Antibody variants against the PH domain of human TBC1D2B

The surface this antibody Fv covers on the PH domain of human TBC1 domain family member 2B is a set of beta strands and their connecting loops, with aromatic, aliphatic and charged side chains exposed. All structures and binding outcomes here come from computer prediction, not measurement.

Target: PARLCGYLQKLSGKGPLRGYRSRWFVFDARRCYLYYFKSPQDALPLGHLDIADACFSYQGPDEAAEPGTEPPAHFQVHSAGAVTVLKAPNRQLMTYWLQELQQKRW

Starting design: VH: EVQLVQSGAEVKKPGASVKVSCKASGYTFTDYSMHWVRQAPGQGLEWIGGIIFFADHKIYRRKFQGRVTMTADTSTSTVYMELSSLRSEDTAVYYCARLDITYFDYWGQGTLVTVSS VL: DVQVTQSPSSLSASVGDRVTITCRSSQSLLNDDGKNSLSWYLHKPGKAPQLLIYEASKRASGVPDRFSGSGSGTDFTLTISSLQPEDFATYYCMQTSSNPPTFGQGTKVEIK

Folding the sequences together gives this model.
Amino acid sequence: PARLCGYLQKLSGKGPLRGYRSRWFVFDARRCYLYYFKSPQDALPLGHLDIADACFSYQGPDEAAEPGTEPPAHFQVHSAGAVTVLKAPNRQLMTYWLQELQQKRW
Amino acid sequence: EVQLVQSGAEVKKPGASVKVSCKASGYTFTDYSMHWVRQAPGQGLEWIGGIIFFADHKIYRRKFQGRVTMTADTSTSTVYMELSSLRSEDTAVYYCARLDITYFDYWGQGTLVTVSS
Amino acid sequence: DVQVTQSPSSLSASVGDRVTITCRSSQSLLNDDGKNSLSWYLHKPGKAPQLLIYEASKRASGVPDRFSGSGSGTDFTLTISSLQPEDFATYYCMQTSSNPPTFGQGTKVEIK
């Protein structure tokens, strides 16, 4: 199917409880919302990100130029005055998500 | 002016099925998921299930799985809930409700389903 | 399932009274973004339920400012600062932090 969905880690929480948590993300191109759920079996999302006017930031491949290290797989979504940090399983999947979100928000 | 208009009251015998409709207007039908909630006499509100259009997915509360089917006709902006193997405890007012992220912002007027022997 | 319990189950009040209804959840409704997945609804027999408050404290469009919501985590309050004749109804809280969504048992506000 052509639907953009999958697990990403979302940096969540406050203070000492702040950490990455796995969330099921589903992009709805019609409303231009990126919804996130605790699991695919949940009827209601935990929340959403508005992608229509979002800005994305991430570290480029050359910015992790230390030998023997992998480039980072996290990126930031800047929307509605807030910043959400998401982490893909690897750099390749991070790039896929960024490309798809920017293409499909039309 | 978002409106959800439901089909009329039904009287059914135990063991039968009922199909309630909910016609939406005033918004882009597939932009929001649609859910069903019921209220039995003297009881509170109980969520039954919903259709999540953007995920192409239907989720039913466990106690209704196997007895409930939810469908939609996007050409008429109408959702349907069918409840089978009716029992007297299924007597209730059934509401459709539109979900905006995590809350129900618009509701239908309700459909009374009476199950009596 | 997450249980939400309202208090009181019913109350009698006069026009102009301040009314407070509480909703307690069996587990925290505070999500990882600092928002509480708790909403309040007004329901009159024969009419559709009406959304009053979402995310614990935000008023829905068109809801008078005499309605306010507060609380976080497990304890939440709906307050009607000056009860009006149209406010006599049954009020429900609903949690959406966990599947399935669940409602409180309701609080009936009756004329004294």
């Amino acid at each position: 199917p052509a639907r953009l969905c999958g697990y990403l880690q979302k940096l969540s929480g406050k203070g000492p409880l702040r950490g990455y948590r796995s969330r099921w993300f589903v992009f709805d191109a019609r409303r231009c919302y990126l919804y996130y759920f605790k699991s695919p079996q949940d009827a209601l999302p935990l929340g959403h990100l508005d992608i229509a006017d979002a800005c994305f930031s991430y570290q480029g491949p050359d910015e992790a130029a230390e030998p023997g290290t992998e480039p980072p797989a996290h990126f930031q979504v800047h929307s509605a005055g807030a910043v959400t940090v998401l982490k893909a399983p690897n750099r390749q999947l991070m790039t896929y998500w960024l490309q798809e979100l920017q293409q499909k928000r039309w | 002016e978002v409106q959800l208009v439901q089909s009329g009251a039904e009287v059914k015998k135990p063991g039968a099925s009922v199909k309630v409709s909910c016609k939406a207007s005033g918004y882009t039908f597939t932009d929001y998921s649609m859910h069903w909630v019921r209220q039995a006499p003297g009881q509170g509100l109980e969520w039954i299930g919903g259709i999540i259009f953007f995920a192409d997915h239907k989720i039913y509360r466990r106690k209704f799985q196997g007895r409930v089917t939810m469908t939609a006709d996007t050409s008429t902006s109408t959702v349907y809930m069918e409840l089978s193997s009716l029992r007297s405890e299924d007597t209730a007012v059934y509401y459709c409700a539109r979900l905006d992220i995590t809350y129900f912002d618009y509701w239908g007027q309700g459909t009374l389903v009476t199950v009596s022997s | 399932d997450v249980q939400v319990t309202q208090s009181p189950s019913s109350l009698s009040a006069s026009v102009g009274d301040r009314v407070t209804i509480t909703c307690r959840s069996s587990q925290s409704l505070l999500n990882d973004d600092g928002k509480n997945s708790l909403s309040w609804y007004l329901h009159k027999p024969g009419k559709a339920p009406q959304l009053l408050i979402y995310e614990a404290s935000k008023r829905a469009s068109g809801v008078p400012d005499r309605f306010s919501g507060s609380g976080s985590g497990t304890d939440f309050t709906l307050t009607i600062s000056s009860l009006q004749p149209e406010d006599f109804a049954t009020y429900y809280c609903m949690q959406t932090s966990s599947n399935p969504p669940t409602f409180g048992q309701g609080t009936k506000v009756e004329i004294k």

Numbering runs sequentially along each chain. Binder residues are marked heavy or light, and unmarked ones are the target's. Each round mutates the baseline, the best design so far.

We begin with heavy H57R in CDR-H2, where the histidine only grazes P40. Set against the starting design, the variant has far superior predicted binding. The arginine lies against P40 and hydrogen bonds to its backbone, probably thanks to its longer reach. The mutation joins the baseline.

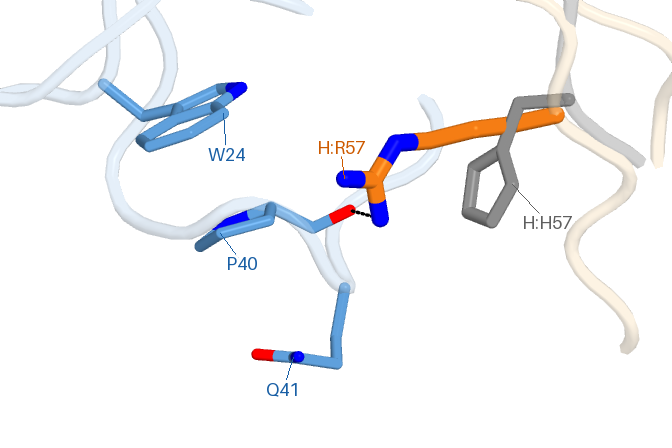
Heavy H57R, with the old side chain gray, the new one orange, and target W24, P40 and Q41 blue. Each close-up shows one of several predicted models, with close polar atoms joined by dashes; a bond that most other predictions lack is treated as absent in the text.

Round two pairs light S97L and light P101D in CDR-L3. The serine skims L46, and the proline rests on L44. We'd expect binding far weaker than the baseline's. The model cannot place this variant reliably, so there are no contacts to read. A carboxylate beside L44 is a plausible cost, though either mutation could be responsible.

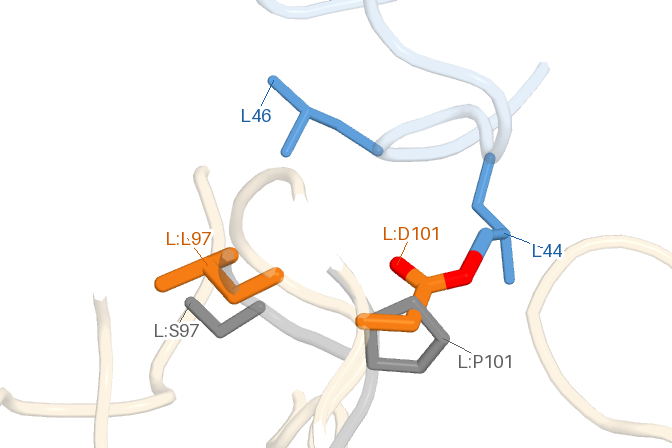
Light P101D and light S97L with target L44 and L46.

In round three, heavy D100E lengthens a CDR-H3 acid that pairs with R31, and light S37L replaces a CDR-L1 serine with no consistent contact. The pair is predicted to improve binding, and both are kept. The glutamate retains the salt bridge while the leucine settles against L46. That added hydrophobic contact is an attractive explanation, but the round doesn't separate the two.

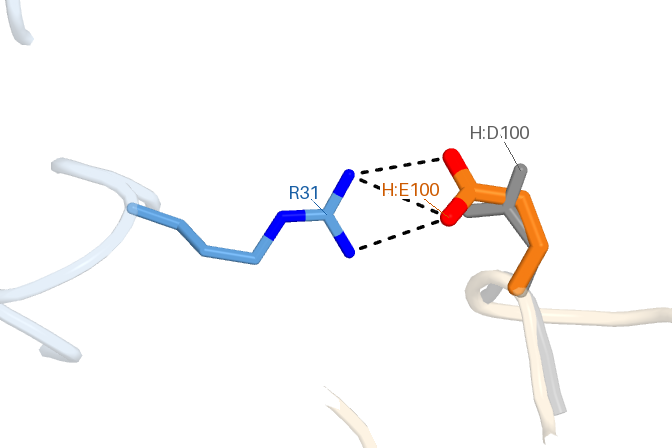
Heavy D100E beside target R31.

Next, heavy F53K replaces a CDR-H2 ring that brushes R3 and R30. Predicted binding deteriorates, and the baseline stands. The lysine keeps only a glancing contact with R3, and its positive charge is presumably unwelcome near these arginines.

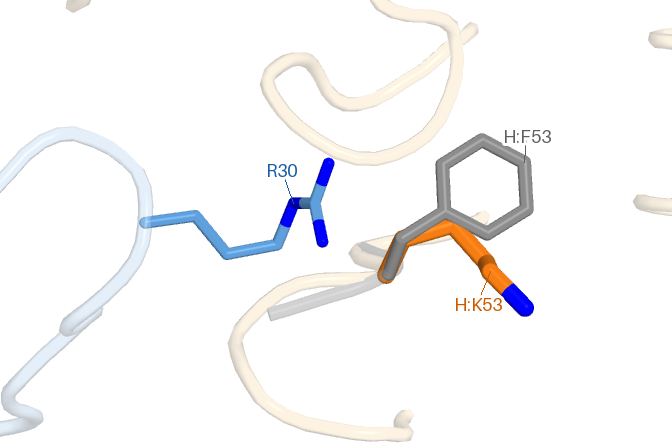
Heavy F53K beside target R30.

Round five combines heavy F54R and light D32Y. The CDR-H2 phenylalanine sits against V26, D28, Y35 and F37, its backbone hydrogen bonded to R3. The CDR-L1 aspartate forms salt bridges with K10 and R23, hydrogen bonds to S12 and touches Y36. The mutations make predicted binding far weaker, and no dependable complex emerges. Either could be costly, since one puts charge on a largely hydrophobic patch and the other takes an acid from a basic one.

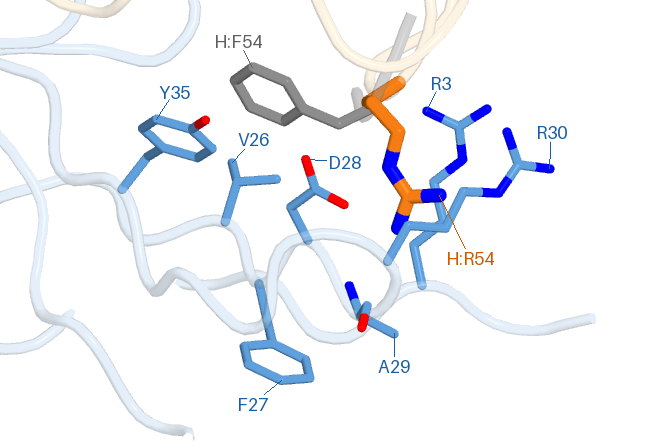
Heavy F54R among target R3, V26, D28 and Y35.

Heavy D56W and light S97Q, in round six, change peripheral residues that just reach R3 and L46, respectively. Carrying both, the binder is predicted to bind worse than the baseline. The tryptophan meets R3 and V26, the glutamine stays marginal, and heavy F54 loses its backbone hydrogen bond to R3. The bulky ring may gain its contacts by disturbing CDR-H2.

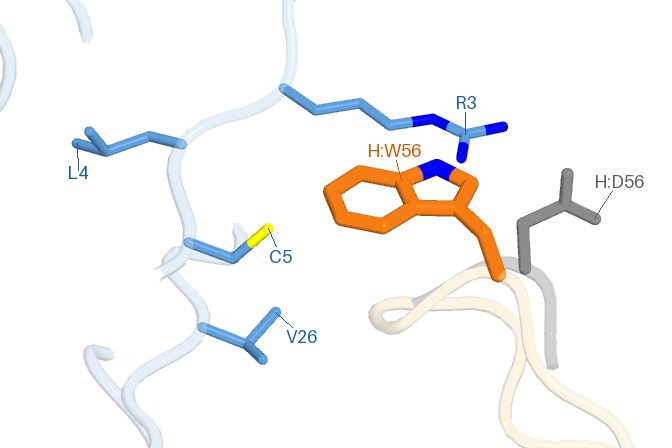
Heavy D56W with target R3, L4, C5 and V26.

Round seven tries the reversion heavy E100D with light N99S. The glutamate pairs with R31, while the CDR-L3 asparagine touches D42 and hydrogen bonds to the backbone of A43 and L44. Compared with the baseline, modelled binding is inferior. The salt bridge survives and the serine still touches D42, but the backbone bonds are gone. Serine is probably too short, although the shorter acid may also contribute.

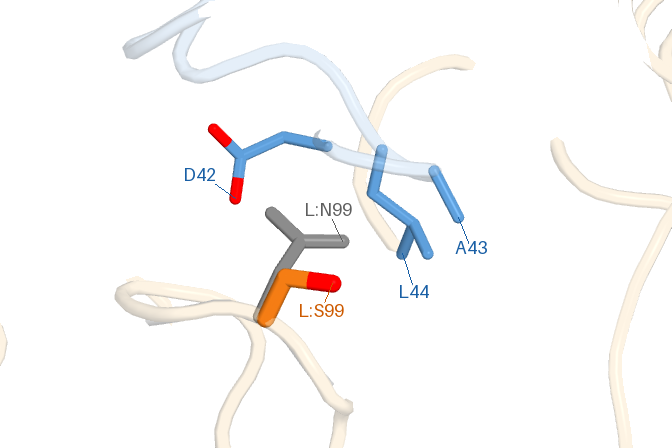
Light N99S along target D42, A43 and L44.

In round eight, heavy E100Q neutralizes the partner of R31, and light P101L replaces the proline lying on L44. Here we'd expect much weaker binding than the baseline's. Without a trustworthy pose, I can only suspect the lost charge, an altered CDR-L3 shape, or both. Both variants lacking this proline fare badly, but each carries another mutation.

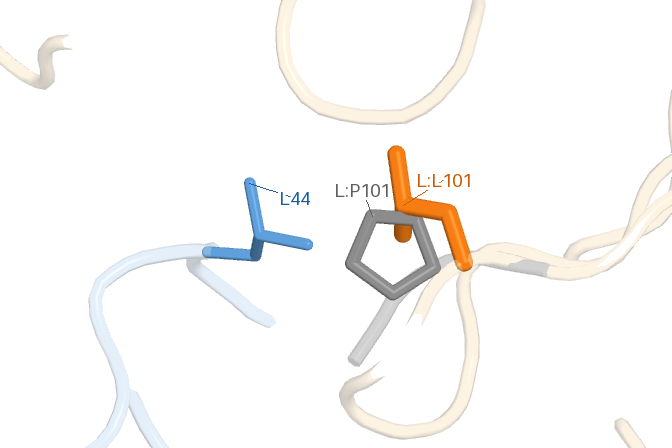
Light P101L beside target L44.

Round nine brings heavy I101N and light L37I. The CDR-H3 isoleucine lies across Y33, Y35, G47 and H48, and the leucine covers L46. The pair severely impairs computed binding. The asparagine offers only a hydrogen bond to H48, and the new isoleucine makes no lasting contact. One polar bond apparently cannot repay the packing lost at both sites.

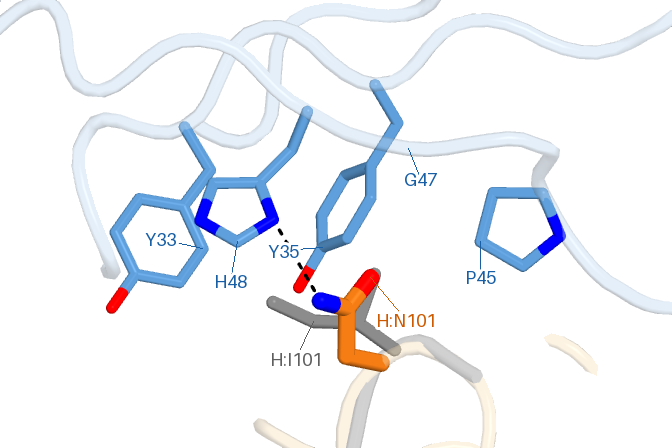
Heavy I101N with target Y33, Y35, G47 and H48.

Round ten, heavy L99N with light T96G, changes CDR-H3 and CDR-L3 residues that both press on L44. Predicted binding holds roughly steady, and the baseline is unchanged. The asparagine still sits against L44, while the glycine hardly reaches it. Elsewhere, heavy F54 trades V26 for P45, and heavy Y32 leaves R31. Heavy D31 gains a backbone hydrogen bond to R31 but approaches the like-charged D28. Gains and losses may cancel.

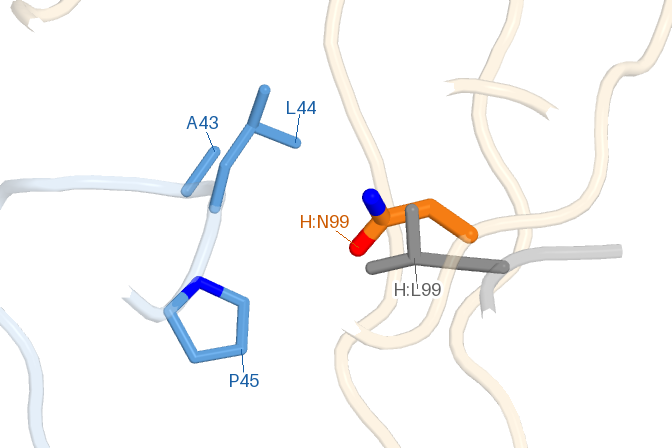
Heavy L99N with target A43, L44 and P45.

In round eleven, light N31H replaces an asparagine hydrogen bonded to the L46 backbone, and light D32N neutralizes the acid that engages K10 and R23. Together they make predicted binding weaker. The histidine touches L46 without that bond. The new asparagine contacts S12 and R21 and bonds to G13 through the backbones, which probably falls short of replacing the lost salt bridges and hydrogen bonds.

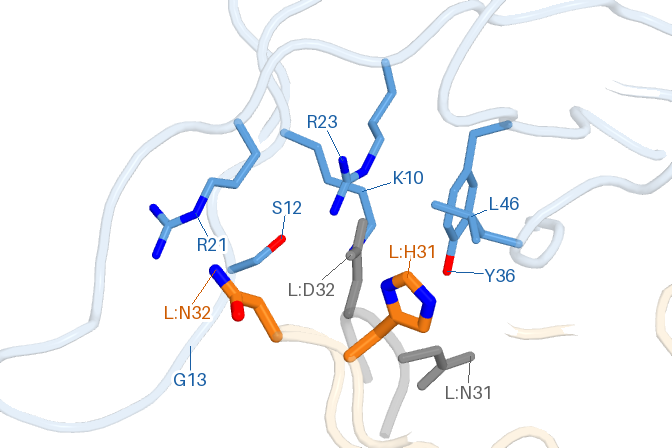
Light D32N and light N31H with target K10, S12, G13, R21, R23 and L46.

Round twelve takes heavy H35N with heavy F53H. The histidine lightly touches A43 and L44, as the phenylalanine does R3 and R30. With these mutations, the binder is expected to bind worse than the baseline. Only faint contacts with L44 and R3 remain, and heavy F54 slips off F37. The original residues may help position their neighbours, but the contacts explain little.

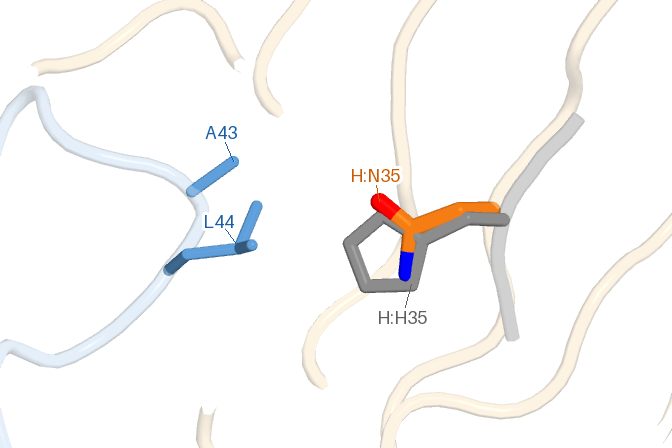
Heavy H35N near target A43 and L44.

Light D33G, alone in round thirteen, removes a CDR-L1 side chain that pairs with K10 and hydrogen bonds to Y36. Against the baseline, its predicted binding is inferior. Glycine holds no stable contact, so the missing carboxylate is the likely cause, perhaps along with a looser loop.

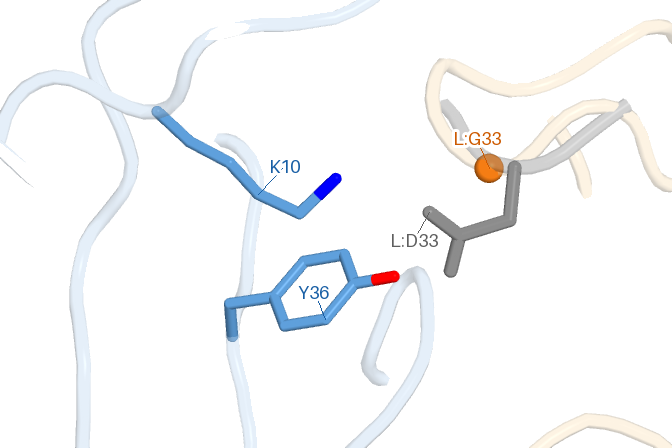
Light D33G with target K10 and Y36.

Round fourteen joins heavy D31W in CDR-H1 to heavy L99N. The aspartate rests against R31 and the leucine against L44. We'd expect stronger binding than the baseline's, so both are carried forward. The tryptophan spans R30 and R31, and the asparagine maintains contact with L44. An indole suits arginines through stacking and cation-pi interactions, making it the likelier contributor, though neither mutation is ever tested alone.

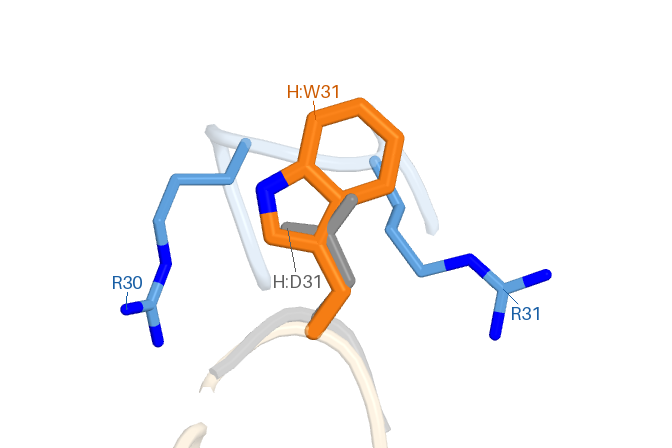
Heavy D31W with target R30 and R31.

In round fifteen, heavy F53I replaces the ring skirting R3 and R30, and heavy N99S shortens the residue on L44. The pair is predicted to impair binding greatly and is dropped. The isoleucine's backbone hydrogen bonds to R30, but the serine scarcely meets L44. Heavy T30 loses its hydrogen bond to R30, heavy W31 comes off R30, and heavy Y32 comes off R31. Despite some new contacts, CDR-H1 seems less well seated.

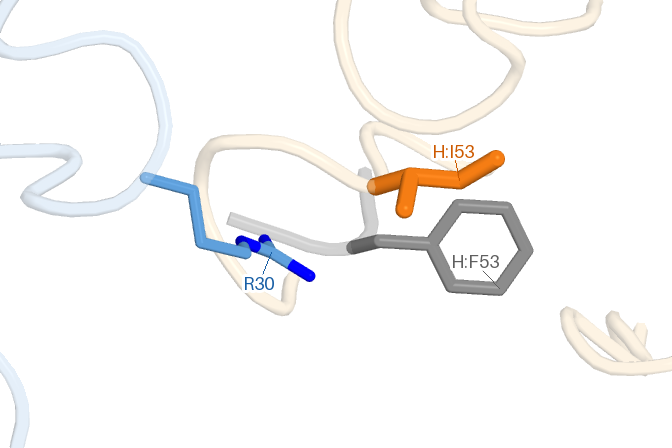
Heavy F53I beside target R30.

The best design is therefore that of round fourteen, predicted to bind far better than the start. It carries heavy D31W, heavy H57R, heavy L99N, heavy D100E and light S37L.

Final design: VH: EVQLVQSGAEVKKPGASVKVSCKASGYTFTWYSMHWVRQAPGQGLEWIGGIIFFADRKIYRRKFQGRVTMTADTSTSTVYMELSSLRSEDTAVYYCARNEITYFDYWGQGTLVTVSS VL: DVQVTQSPSSLSASVGDRVTITCRSSQSLLNDDGKNLLSWYLHKPGKAPQLLIYEASKRASGVPDRFSGSGSGTDFTLTISSLQPEDFATYYCMQTSSNPPTFGQGTKVEIK

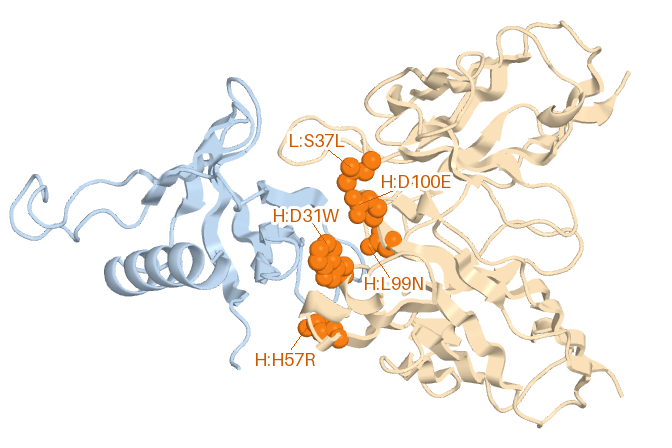
The final complex, with the target pale blue, the binder pale orange, and side chains that differ from the start as orange spheres.

Against this target, the predictions favor hydrophobic packing flanked by acids. They favor an aromatic ring at heavy 54 over V26, Y35 and F37, an aliphatic side chain at heavy 101 by H48, leucine at light 37 on L46, and proline at light 101 on L44. Heavy 99 can reach L44 as either leucine or asparagine. The acids belong at light 32 and light 33, around K10 and R23, and at heavy 100, facing R31. Tryptophan at heavy 31 covers R30 and R31, while arginine at heavy 57 and asparagines at light 31 and light 99 hydrogen bond to the target's backbone.

The predictions discourage removing those acids, putting charge on the hydrophobic patches, replacing the phenylalanine at heavy 53, adding bulk at heavy 56, and shortening side chains that reach L44. Only heavy 53, heavy 57 and light 33 are tested by single mutations, so the other preferences are inferences from paired changes.